The binder covers a mostly helical, lysine-rich face near the N-terminus of the transcription modulator YdgT from Erwiniaceae, and reaches across to a loop later in the chain.

Target sequence: MTAQDYLFKFRKVNSLESLEKLFDHLNYSLTDDADLIQMYRAADHRRAELVSGGRLFDLGCVPKTVWRYVV

Starting antibody Fv: VH: QVQLQQSGPGLVKPSQTLSLTCGISGDSITSSFVSWNWLRQSPSRGLEWLGRTNPLFSSGNDYAVSMKSRITINPDTSRNQFSLQLNSVTPEDTAVYYCARERVLNLGFLGFALDVWGRGTLVTVSS VL: QSVLTQPPSASGTPGQRVTISCSGSSSSDLYDRFNWYQQVPGKPPKLLIYYNNQRASGVSDRFSGSKSGTSASLAISGLQSEDEADYYCEALDILTLAAVFGGGTKLTVL

The predicted pose of the binder on its target:
């Protein structure tokens, strides 16, 4: 799956707590490194959206100032 | 003014495939932040979610765990409709079947809910 | 599949406040948010409350929702005869992204 596909899944949940639970589940269950890389990219993107109060950004378009708040 | 129009046979024999179609008026099946759902309702099991489709994403289909081996939901973007196929039906599959729009209602929260429902189609599985 | 538990019935008299509970498994906090639907006999469900406590468009402010841990509650104040219906909670399962419905509560207005 692509990063956009994983981002669609992550966008169904609406809190960092829910996101990290879904992320941990996928991180445990996925075994293909290429899939894991795409999933990690999408998870980081969704973290940036959620710390921005749920504001949506296109992949690769998160402002640098938002990344200051992503742990 | 979004309306969902369901069609399909009301009687299906055991072991056959249940097929239903949901036509969409007043909205597009490819609308952003929208997924299209099938559900069913019976006296014994109440209201059950069966699955969803979003034709914009390859991961846009999710199915109830209990149904994954028998269910397919297919979008048809050219006809602005989506279908349900449920294989190998038994009398336990007798229910009123609904299609429903799942839409984000507040972009700040991405709060998804089933905001528009079809009228329902009673499907009886009987020999 | 996860199960959401609702009381099978509830009742009240006109003008009273009634609450309907919806409980998930006590050992699991795997639900992202709760929605509520009203179903009048012979009609499809209608959205009342989304994202725990937000009223859908056109829904009276007599309806309110809340979430606490793995549980949710729907409150109806100033009960009216037209509130007599079935009420369903629904939650998003975080791991499967499935919608999970409660068993429904039949509200009778006495």
């Amino acid at each position: 799956m692509t990063a956009q596909d994983y981002l669609f899944k992550f966008r169904k949940v609406n809190s960092l707590e829910s996101l990290e639970k879904l992320f941990d589940h996928l991180n445990y269950s996925l075994t293909d490194d290429a899939d894991l890389i795409q999933m990690y990219r999408a998870a980081d993107h969704r973290r940036a959206e959620l710390v921005s109060g749920g504001r949506l950004f296109d992949l690769g378009c998160v402002p640098k100032t938002v990344w200051r708040y992503v742990v | 003014q979004v309306q969902l129009q369901q069609s399909g046979p009301g009687l299906v024999k055991p072991s056959q495939t249940l097929s239903l179609t949901c036509g969409i008026s007043g909205d597009s099946i490819t609308s952003s932040f929208v997924s299209w759902n099938w559900l069913r309702q019976s006296p014994s099991r109440g209201l059950e979610w069966l699955g969803r489709t979003n034709p914009l994403f390859s991961s846009g289909n999710d199915y109830a765990v209990s149904m994954k081996s028998r269910i397919t939901i297919n979008p048809d973007t050219s006809r602005n409709q989506f279908s349900l196929q449920l294989n190998s039906v038994t009398p336990e599959d007798t229910a009123v079947y609904y299609c429903a729009r799942e839409r984000v209602l507040n972009l700040g929260f991405l709060g998804f809910a089933l905001d528009v429902w079809g009228r329902g189609t009673l499907v009886t599985v009987s020999s | 599949q996860s199960v959401l538990t609702q009381p099978p019935s509830a009742s009240g008299t006109p003008g009273q406040r009634v609450t309907i509970s919806c409980s998930g498994s006590s050992s699991s906090d795997l639900y992202d948010r709760f929605n509520w639907y009203q179903q009048v006999p012979g009609k499809p469900p209608k959205l009342l409350i989304y994202y725990n406590n937000q009223r859908a468009s056109g829904v009276s402010d007599r309806f309110s929702g809340s979430k606490s841990g793995t549980s949710a509650s729907l409150a109806i104040s100033g009960l009216q005869s037209e509130d007599e219906a079935d009420y369903y909670c629904e939650a998003l399962d975080i791991l499967t992204l499935a919608a999970v419905f409660g068993g429904g509560t039949k509200l009778t207005v006495l």

Binder residues carry H: for the heavy chain or L: for the light chain, while target residues have no prefix. Numbering is sequential along each chain and follows no antibody scheme. All structures and binding outcomes here are computational estimates, and none has been measured. Each mutant is built on and compared with the template, meaning the best design so far.

## Mutant 1: L:L92Y

Following L:L92Y, the complex shows impaired predicted binding. This CDR-L3 position packs against K12 as either leucine or tyrosine, but H:R52 loses its packing on K12, H:S59 its packing on D5, and L:D32 a hydrogen bond to N14. The larger ring may unsettle its neighbours.

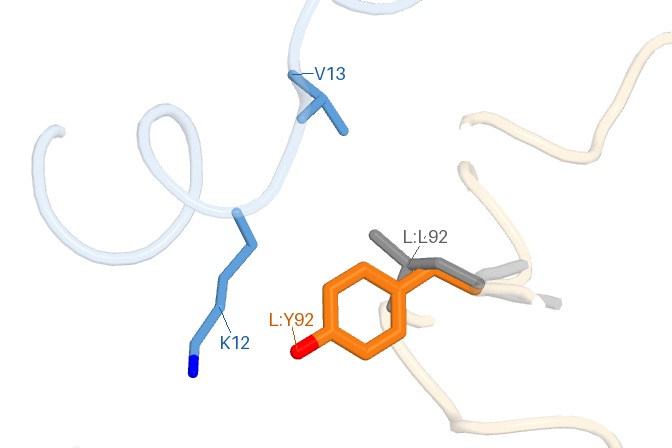
L:L92Y beside K12 and V13, with the old side chain gray, the new one orange and target residues blue. These views use one predicted model apiece and draw its polar contacts as dashes; the text follows the consensus of the predictions, so the two can differ.

## Mutant 2: L:D32S

The L:D32S variant is predicted to associate less readily than the template. In CDR-L1, the aspartate hydrogen-bonds to N14 and S18 and lies against V13. Serine, shorter and uncharged, holds none of these contacts and the pose shifts, suggesting that the carboxylate helps position the light chain.

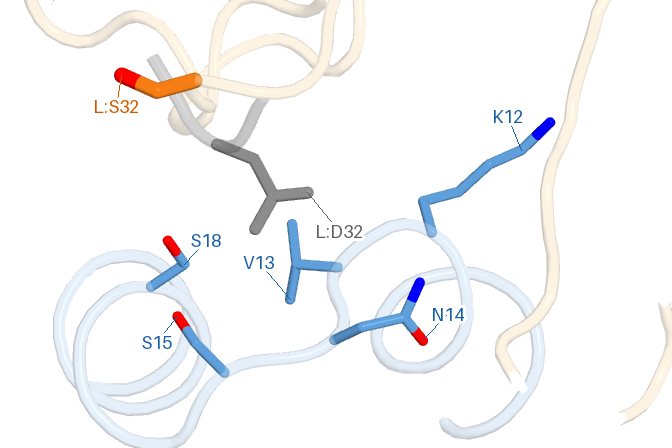
L:D32S with K12, V13, N14, S15 and S18.

## Mutant 3: H:S59D/L:L95E

It would seem that H:S59D/L:L95E leaves predicted affinity lower. H:D59 in CDR-H2 gains a salt bridge to K9 but gives up the serine's contacts with D5, while L:E95 rests on H25 as the leucine did. An acid near D5 could be costly, though either substitution may be responsible.

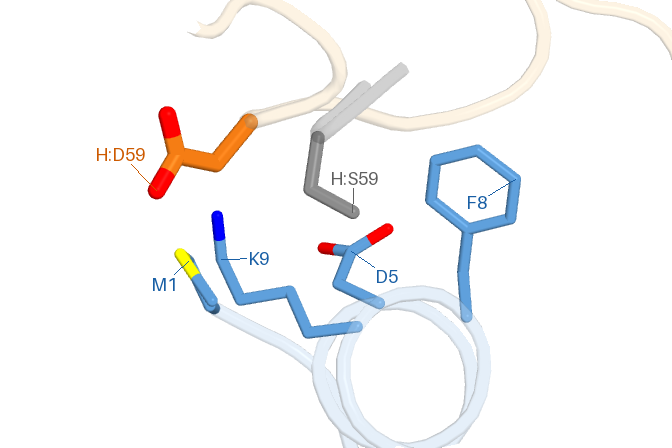
H:S59D with M1, D5, F8 and K9.

## Mutant 4: H:L110F/L:I94L

Introduced together, H:L110F/L:I94L give a severely compromised predicted affinity. In the template, H:L110 of CDR-H3 packs on L56 and bonds through its backbone to N14, and L:I94 sits against S18, K21 and L22. No reliable complex emerges for the mutant. Both substitutions keep hydrophobic character, so shape is a plausible problem at one or both sites.

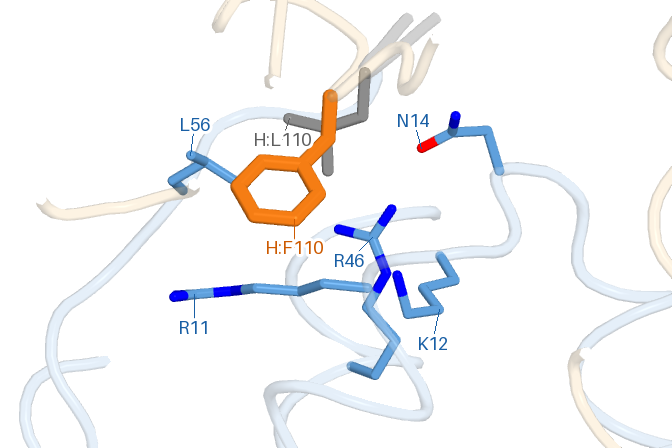
H:L110F with R11, K12, N14, R46 and L56.

## Mutant 5: H:F57G/L:A99F

With H:F57G/L:A99F introduced, predicted affinity falls sharply, and the binding mode becomes uncertain. Glycine removes the CDR-H2 ring that covers Q4 and F8, while phenylalanine adds bulk at a CDR-L3 position with no stable target contact. Either lost packing or new crowding could account for this.

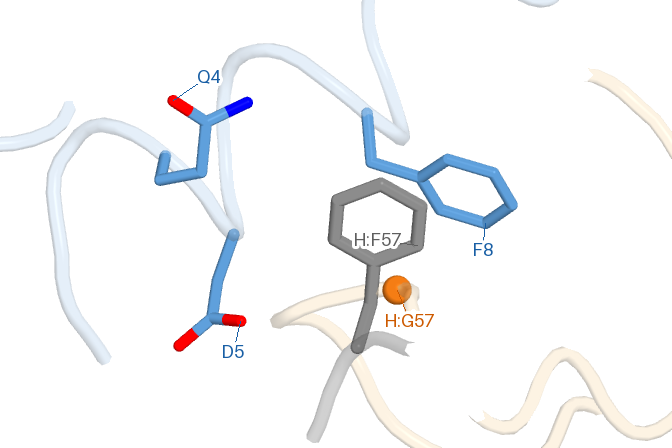
H:F57G overlaid on the template's pose, with Q4, D5 and F8.

## Mutant 6: H:F57L

Following H:F57L, the complex shows improved predicted binding. Leucine keeps the packing on Q4 and F8 and adds D5, and L:L97 now reaches L22, although H:S59 and L:D32 lose some contacts. A branched aliphatic side chain probably fits this helix surface better than a flat ring. This mutant becomes the template.

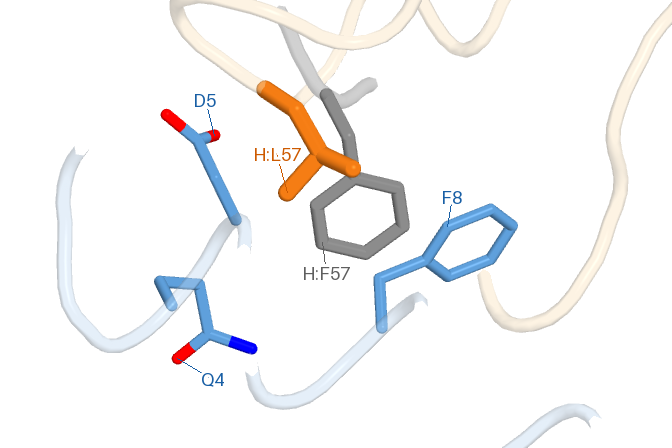
H:F57L with Q4, D5 and F8.

## Mutant 7: L:L92R

The L:L92R variant is predicted to associate far less readily than the template, with no dependable pose. Leucine offers K12 a neutral surface, whereas arginine would bring a long, positive side chain up to the lysine. Together with the tyrosine result, this suggests a preference for something compact and nonpolar.

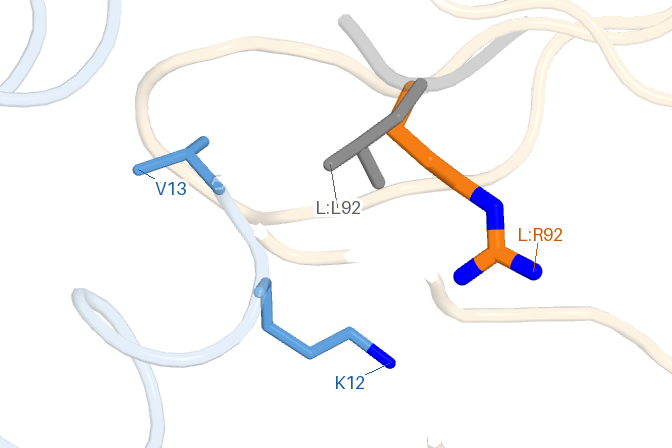
L:L92R overlaid on the template's pose, with K12 and V13.

## Mutant 8: L:Y51S

It would seem that L:Y51S leaves predicted affinity about where it was. The CDR-L2 tyrosine lies against N14, which serine only grazes, so that packing apparently contributes little. The template keeps its tyrosine.

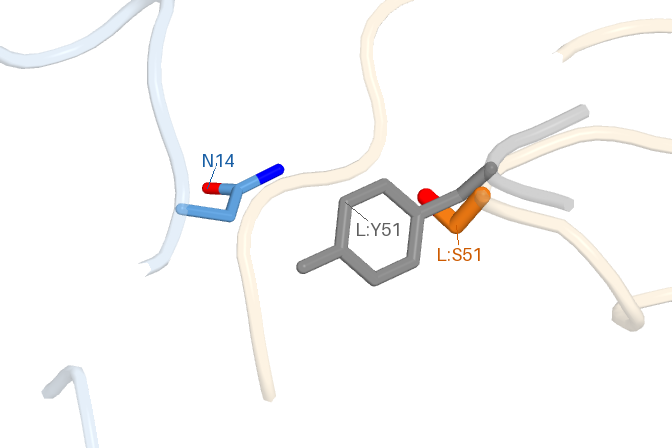
L:Y51S with N14.

## Mutant 9: H:F109S/L:I94V

With H:F109S/L:I94V, predicted affinity is essentially conserved. H:F109 hardly meets N14, whereas serine hydrogen-bonds to R46 and G54 and packs on L56. Its neighbour H:L110 rearranges, leaving R11 and L56 and losing its backbone bond to N14. L:V94 keeps S18 and L22 but misses K21. Gains and losses may cancel, and neither substitution is kept.

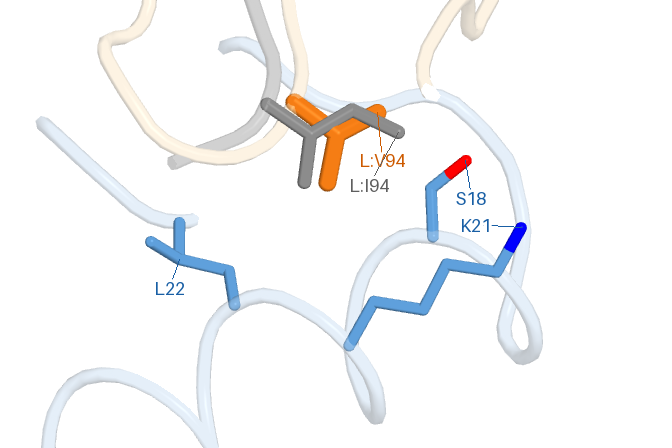
L:I94V with S18, K21 and L22.

## Mutant 10: L:I94Q

With L:I94Q introduced, predicted affinity drops steeply. Glutamine hydrogen-bonds to S18 but abandons the isoleucine's packing on S18, K21 and L22, and L:L30 also loses K21. A polar amide seems a poor exchange for hydrophobic cover over this part of the helix.

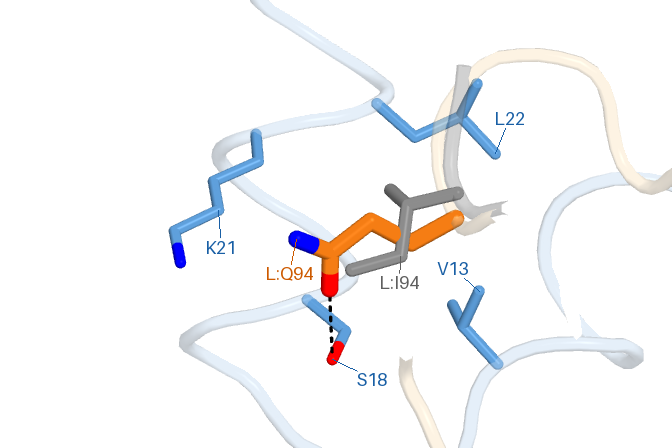
L:I94Q with V13, S18, K21 and L22.

## Mutant 11: H:G108T/L:D32S

Following H:G108T/L:D32S, the complex shows weaker predicted binding. H:T108 skims G53 and G54 much as glycine does. L:S32 loses the aspartate's packing on V13 and its hydrogen bond to S18, and H:L110 loses its bond to N14. L:D32S was unfavorable alone on the earlier template, making it the likelier cause.

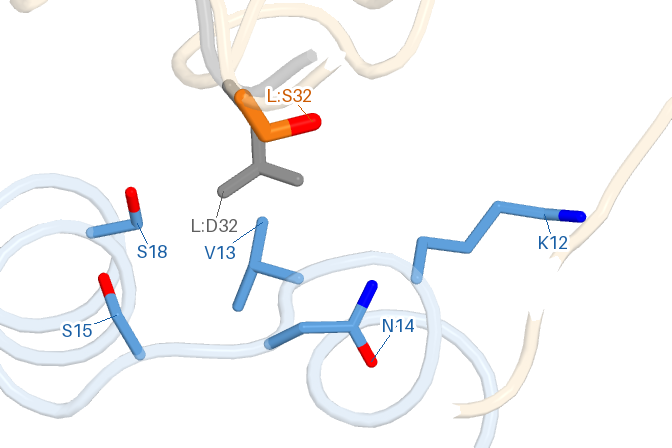
L:D32S with K12, V13, N14, S15 and S18.

## Mutant 12: L:L30P

The L:L30P variant is predicted to associate about as readily as the template. Proline gives up the CDR-L1 leucine's packing on K21, and L:L97 slips off L22. Both contacts look dispensable, but the substitution brings no gain and is not kept.

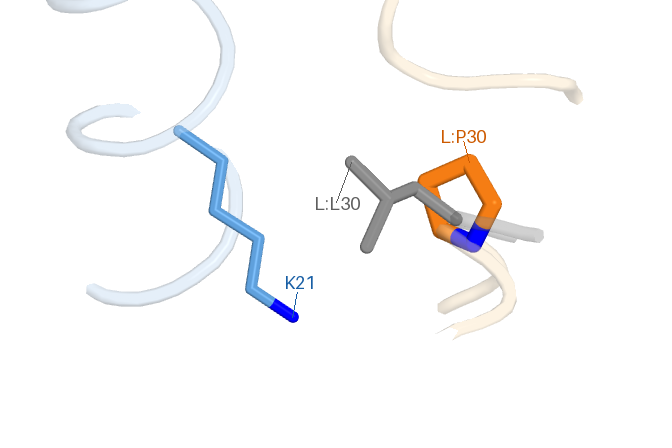
L:L30P with K21.

## Mutant 13: H:F112W

It would seem that H:F112W leaves predicted affinity higher. Phenylalanine at this CDR-H3 position packs on K12. Tryptophan keeps that, extends to F8 and hydrogen-bonds to the backbone of R11, while H:R52 gains contact with F8. The indole probably helps by combining a wider surface with an NH donor. This mutant is the new template.

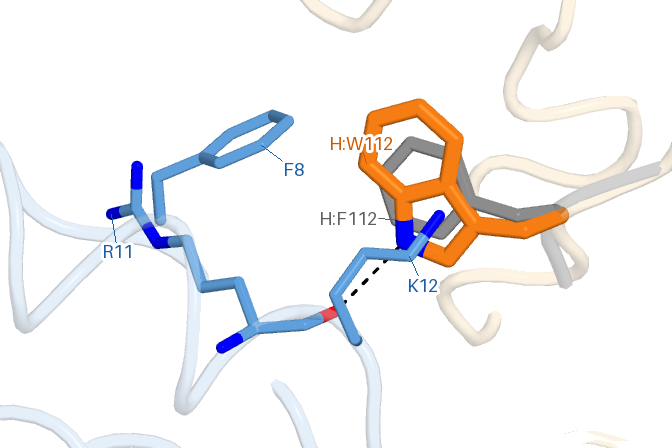
H:F112W with F8, R11 and K12.

## Mutant 14: H:E102R

Introduced into the binder, H:E102R gives a badly compromised predicted affinity and no trustworthy pose. The CDR-H3 glutamate forms a salt bridge with K12. Reversing its charge likely turns attraction into repulsion, at a lysine that already has H:R52 nearby.

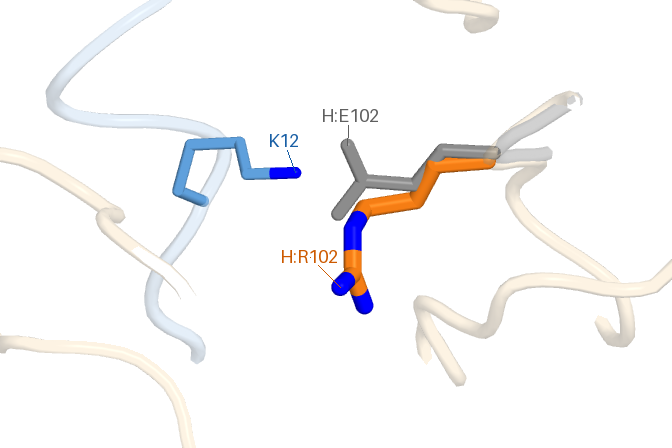
H:E102R overlaid on the template's pose, with K12.

## Mutant 15: H:S58T

With H:S58T introduced, predicted affinity holds steady. This CDR-H2 residue keeps its backbone hydrogen bond to D5 but loses the one from its side chain, which therefore seems to matter little. The template stays as it is.

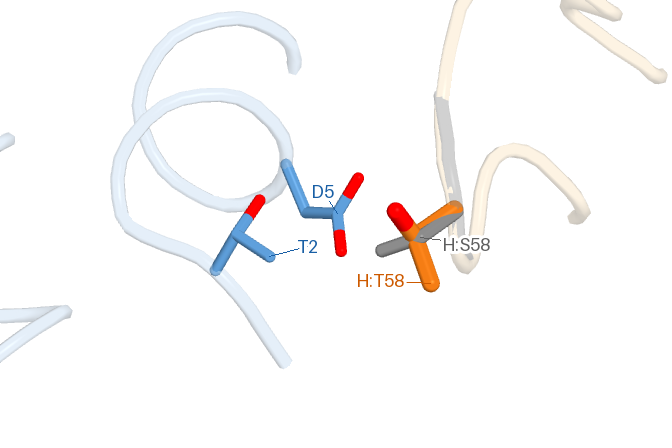
H:S58T with T2 and D5.

## Mutant 16: H:S59Q/H:L110W

Following H:S59Q/H:L110W, the complex shows impaired predicted binding. H:Q59 keeps the serine's contacts with M1 and D5. H:W110 retains the leucine's contacts with R11, N14 and L56 and adds packing on N14, where L:D32 also gains a backbone partner. These contacts do not explain the decline, and neither substitution is tested alone.

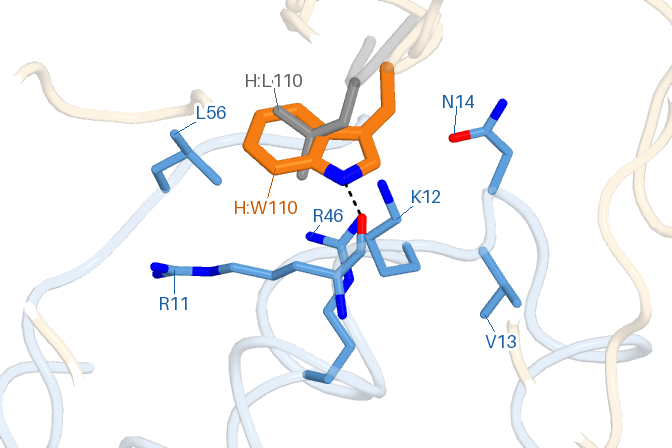
H:L110W with R11, K12, V13, N14, R46 and L56.

## Mutant 17: H:E102R/H:F109L

The H:E102R/H:F109L variant is predicted to associate much less readily than the template, and its placement is unresolved. The salt bridge to K12 is again removed, while H:F109 only brushes N14 in the template. The charge reversal alone was enough for such a drop, so little can be learned about the leucine.

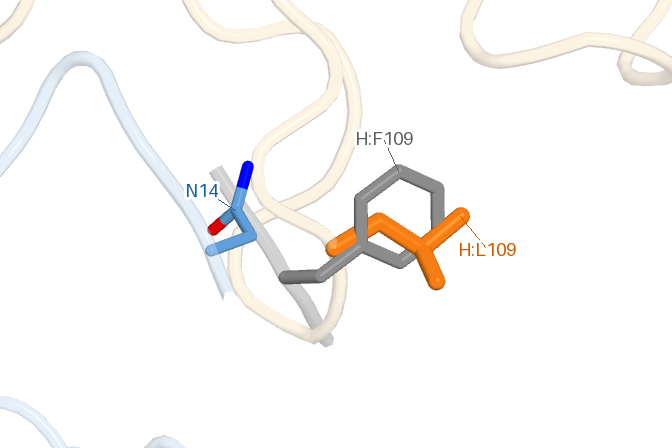
H:F109L overlaid on the template's pose, with N14.

## Mutant 18: H:S58T/L:Y31D

It would seem that H:S58T/L:Y31D leaves predicted affinity higher. H:T58 again holds D5 through its backbone only. In CDR-L1, L:Y31 has no lasting target contact, but aspartate hydrogen-bonds to S18, while L:D32 lets go of V13 and S18 and L:L30 leaves K21. Since H:S58T alone was neutral on this template, L:Y31D probably drives the gain, perhaps by offering S18 a better-placed acceptor. Both are kept.

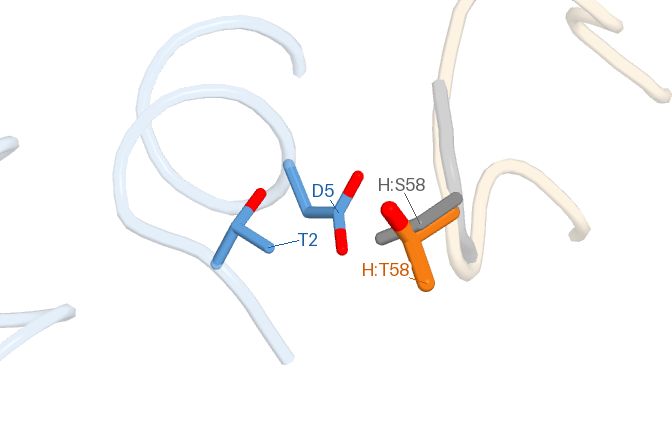
H:S58T with T2 and D5.

## The final design and what YdgT wants

The best design carries H:F57L/H:S58T/H:F112W/L:Y31D. It has a confidently modelled interface and is predicted to bind far better than the starting Fv.

Final sequence: VH: QVQLQQSGPGLVKPSQTLSLTCGISGDSITSSFVSWNWLRQSPSRGLEWLGRTNPLLTSGNDYAVSMKSRITINPDTSRNQFSLQLNSVTPEDTAVYYCARERVLNLGFLGWALDVWGRGTLVTVSS VL: QSVLTQPPSASGTPGQRVTISCSGSSSSDLDDRFNWYQQVPGKPPKLLIYYNNQRASGVSDRFSGSKSGTSASLAISGLQSEDEADYYCEALDILTLAAVFGGGTKLTVL

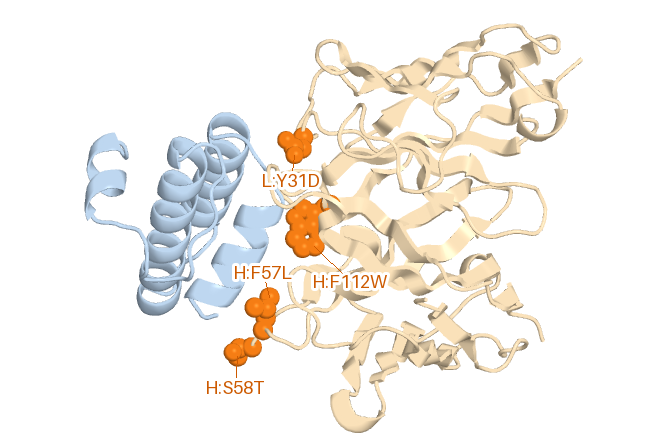
The final complex, with YdgT pale blue, the binder pale orange and side chains that differ from the start as orange spheres.

The predictions favor an interface built around K12, with an acid at H:102 for its charge, leucine at L:92 against its side chain, and tryptophan at H:112 spanning F8, R11 and K12. On one side, they prefer leucine to phenylalanine at H:57 over Q4, D5 and F8, with serine or threonine at H:58. On the other, they favor a β-branched hydrophobic residue at L:94 against S18 and L22, and a CDR-L1 aspartate that can reach S18, supplied first by L:D32 and finally by L:D31.

The predictions argue against new positive charge near K12, tyrosine at L:92, glutamine at L:94 and serine at L:32. Aromatics at H:110 and replacements for H:S59 also fare poorly, though only paired substitutions test them. L:30 and L:51 appear more forgiving. An added hydrogen bond or salt bridge is no guarantee of better predicted binding, especially when it comes at the expense of existing packing.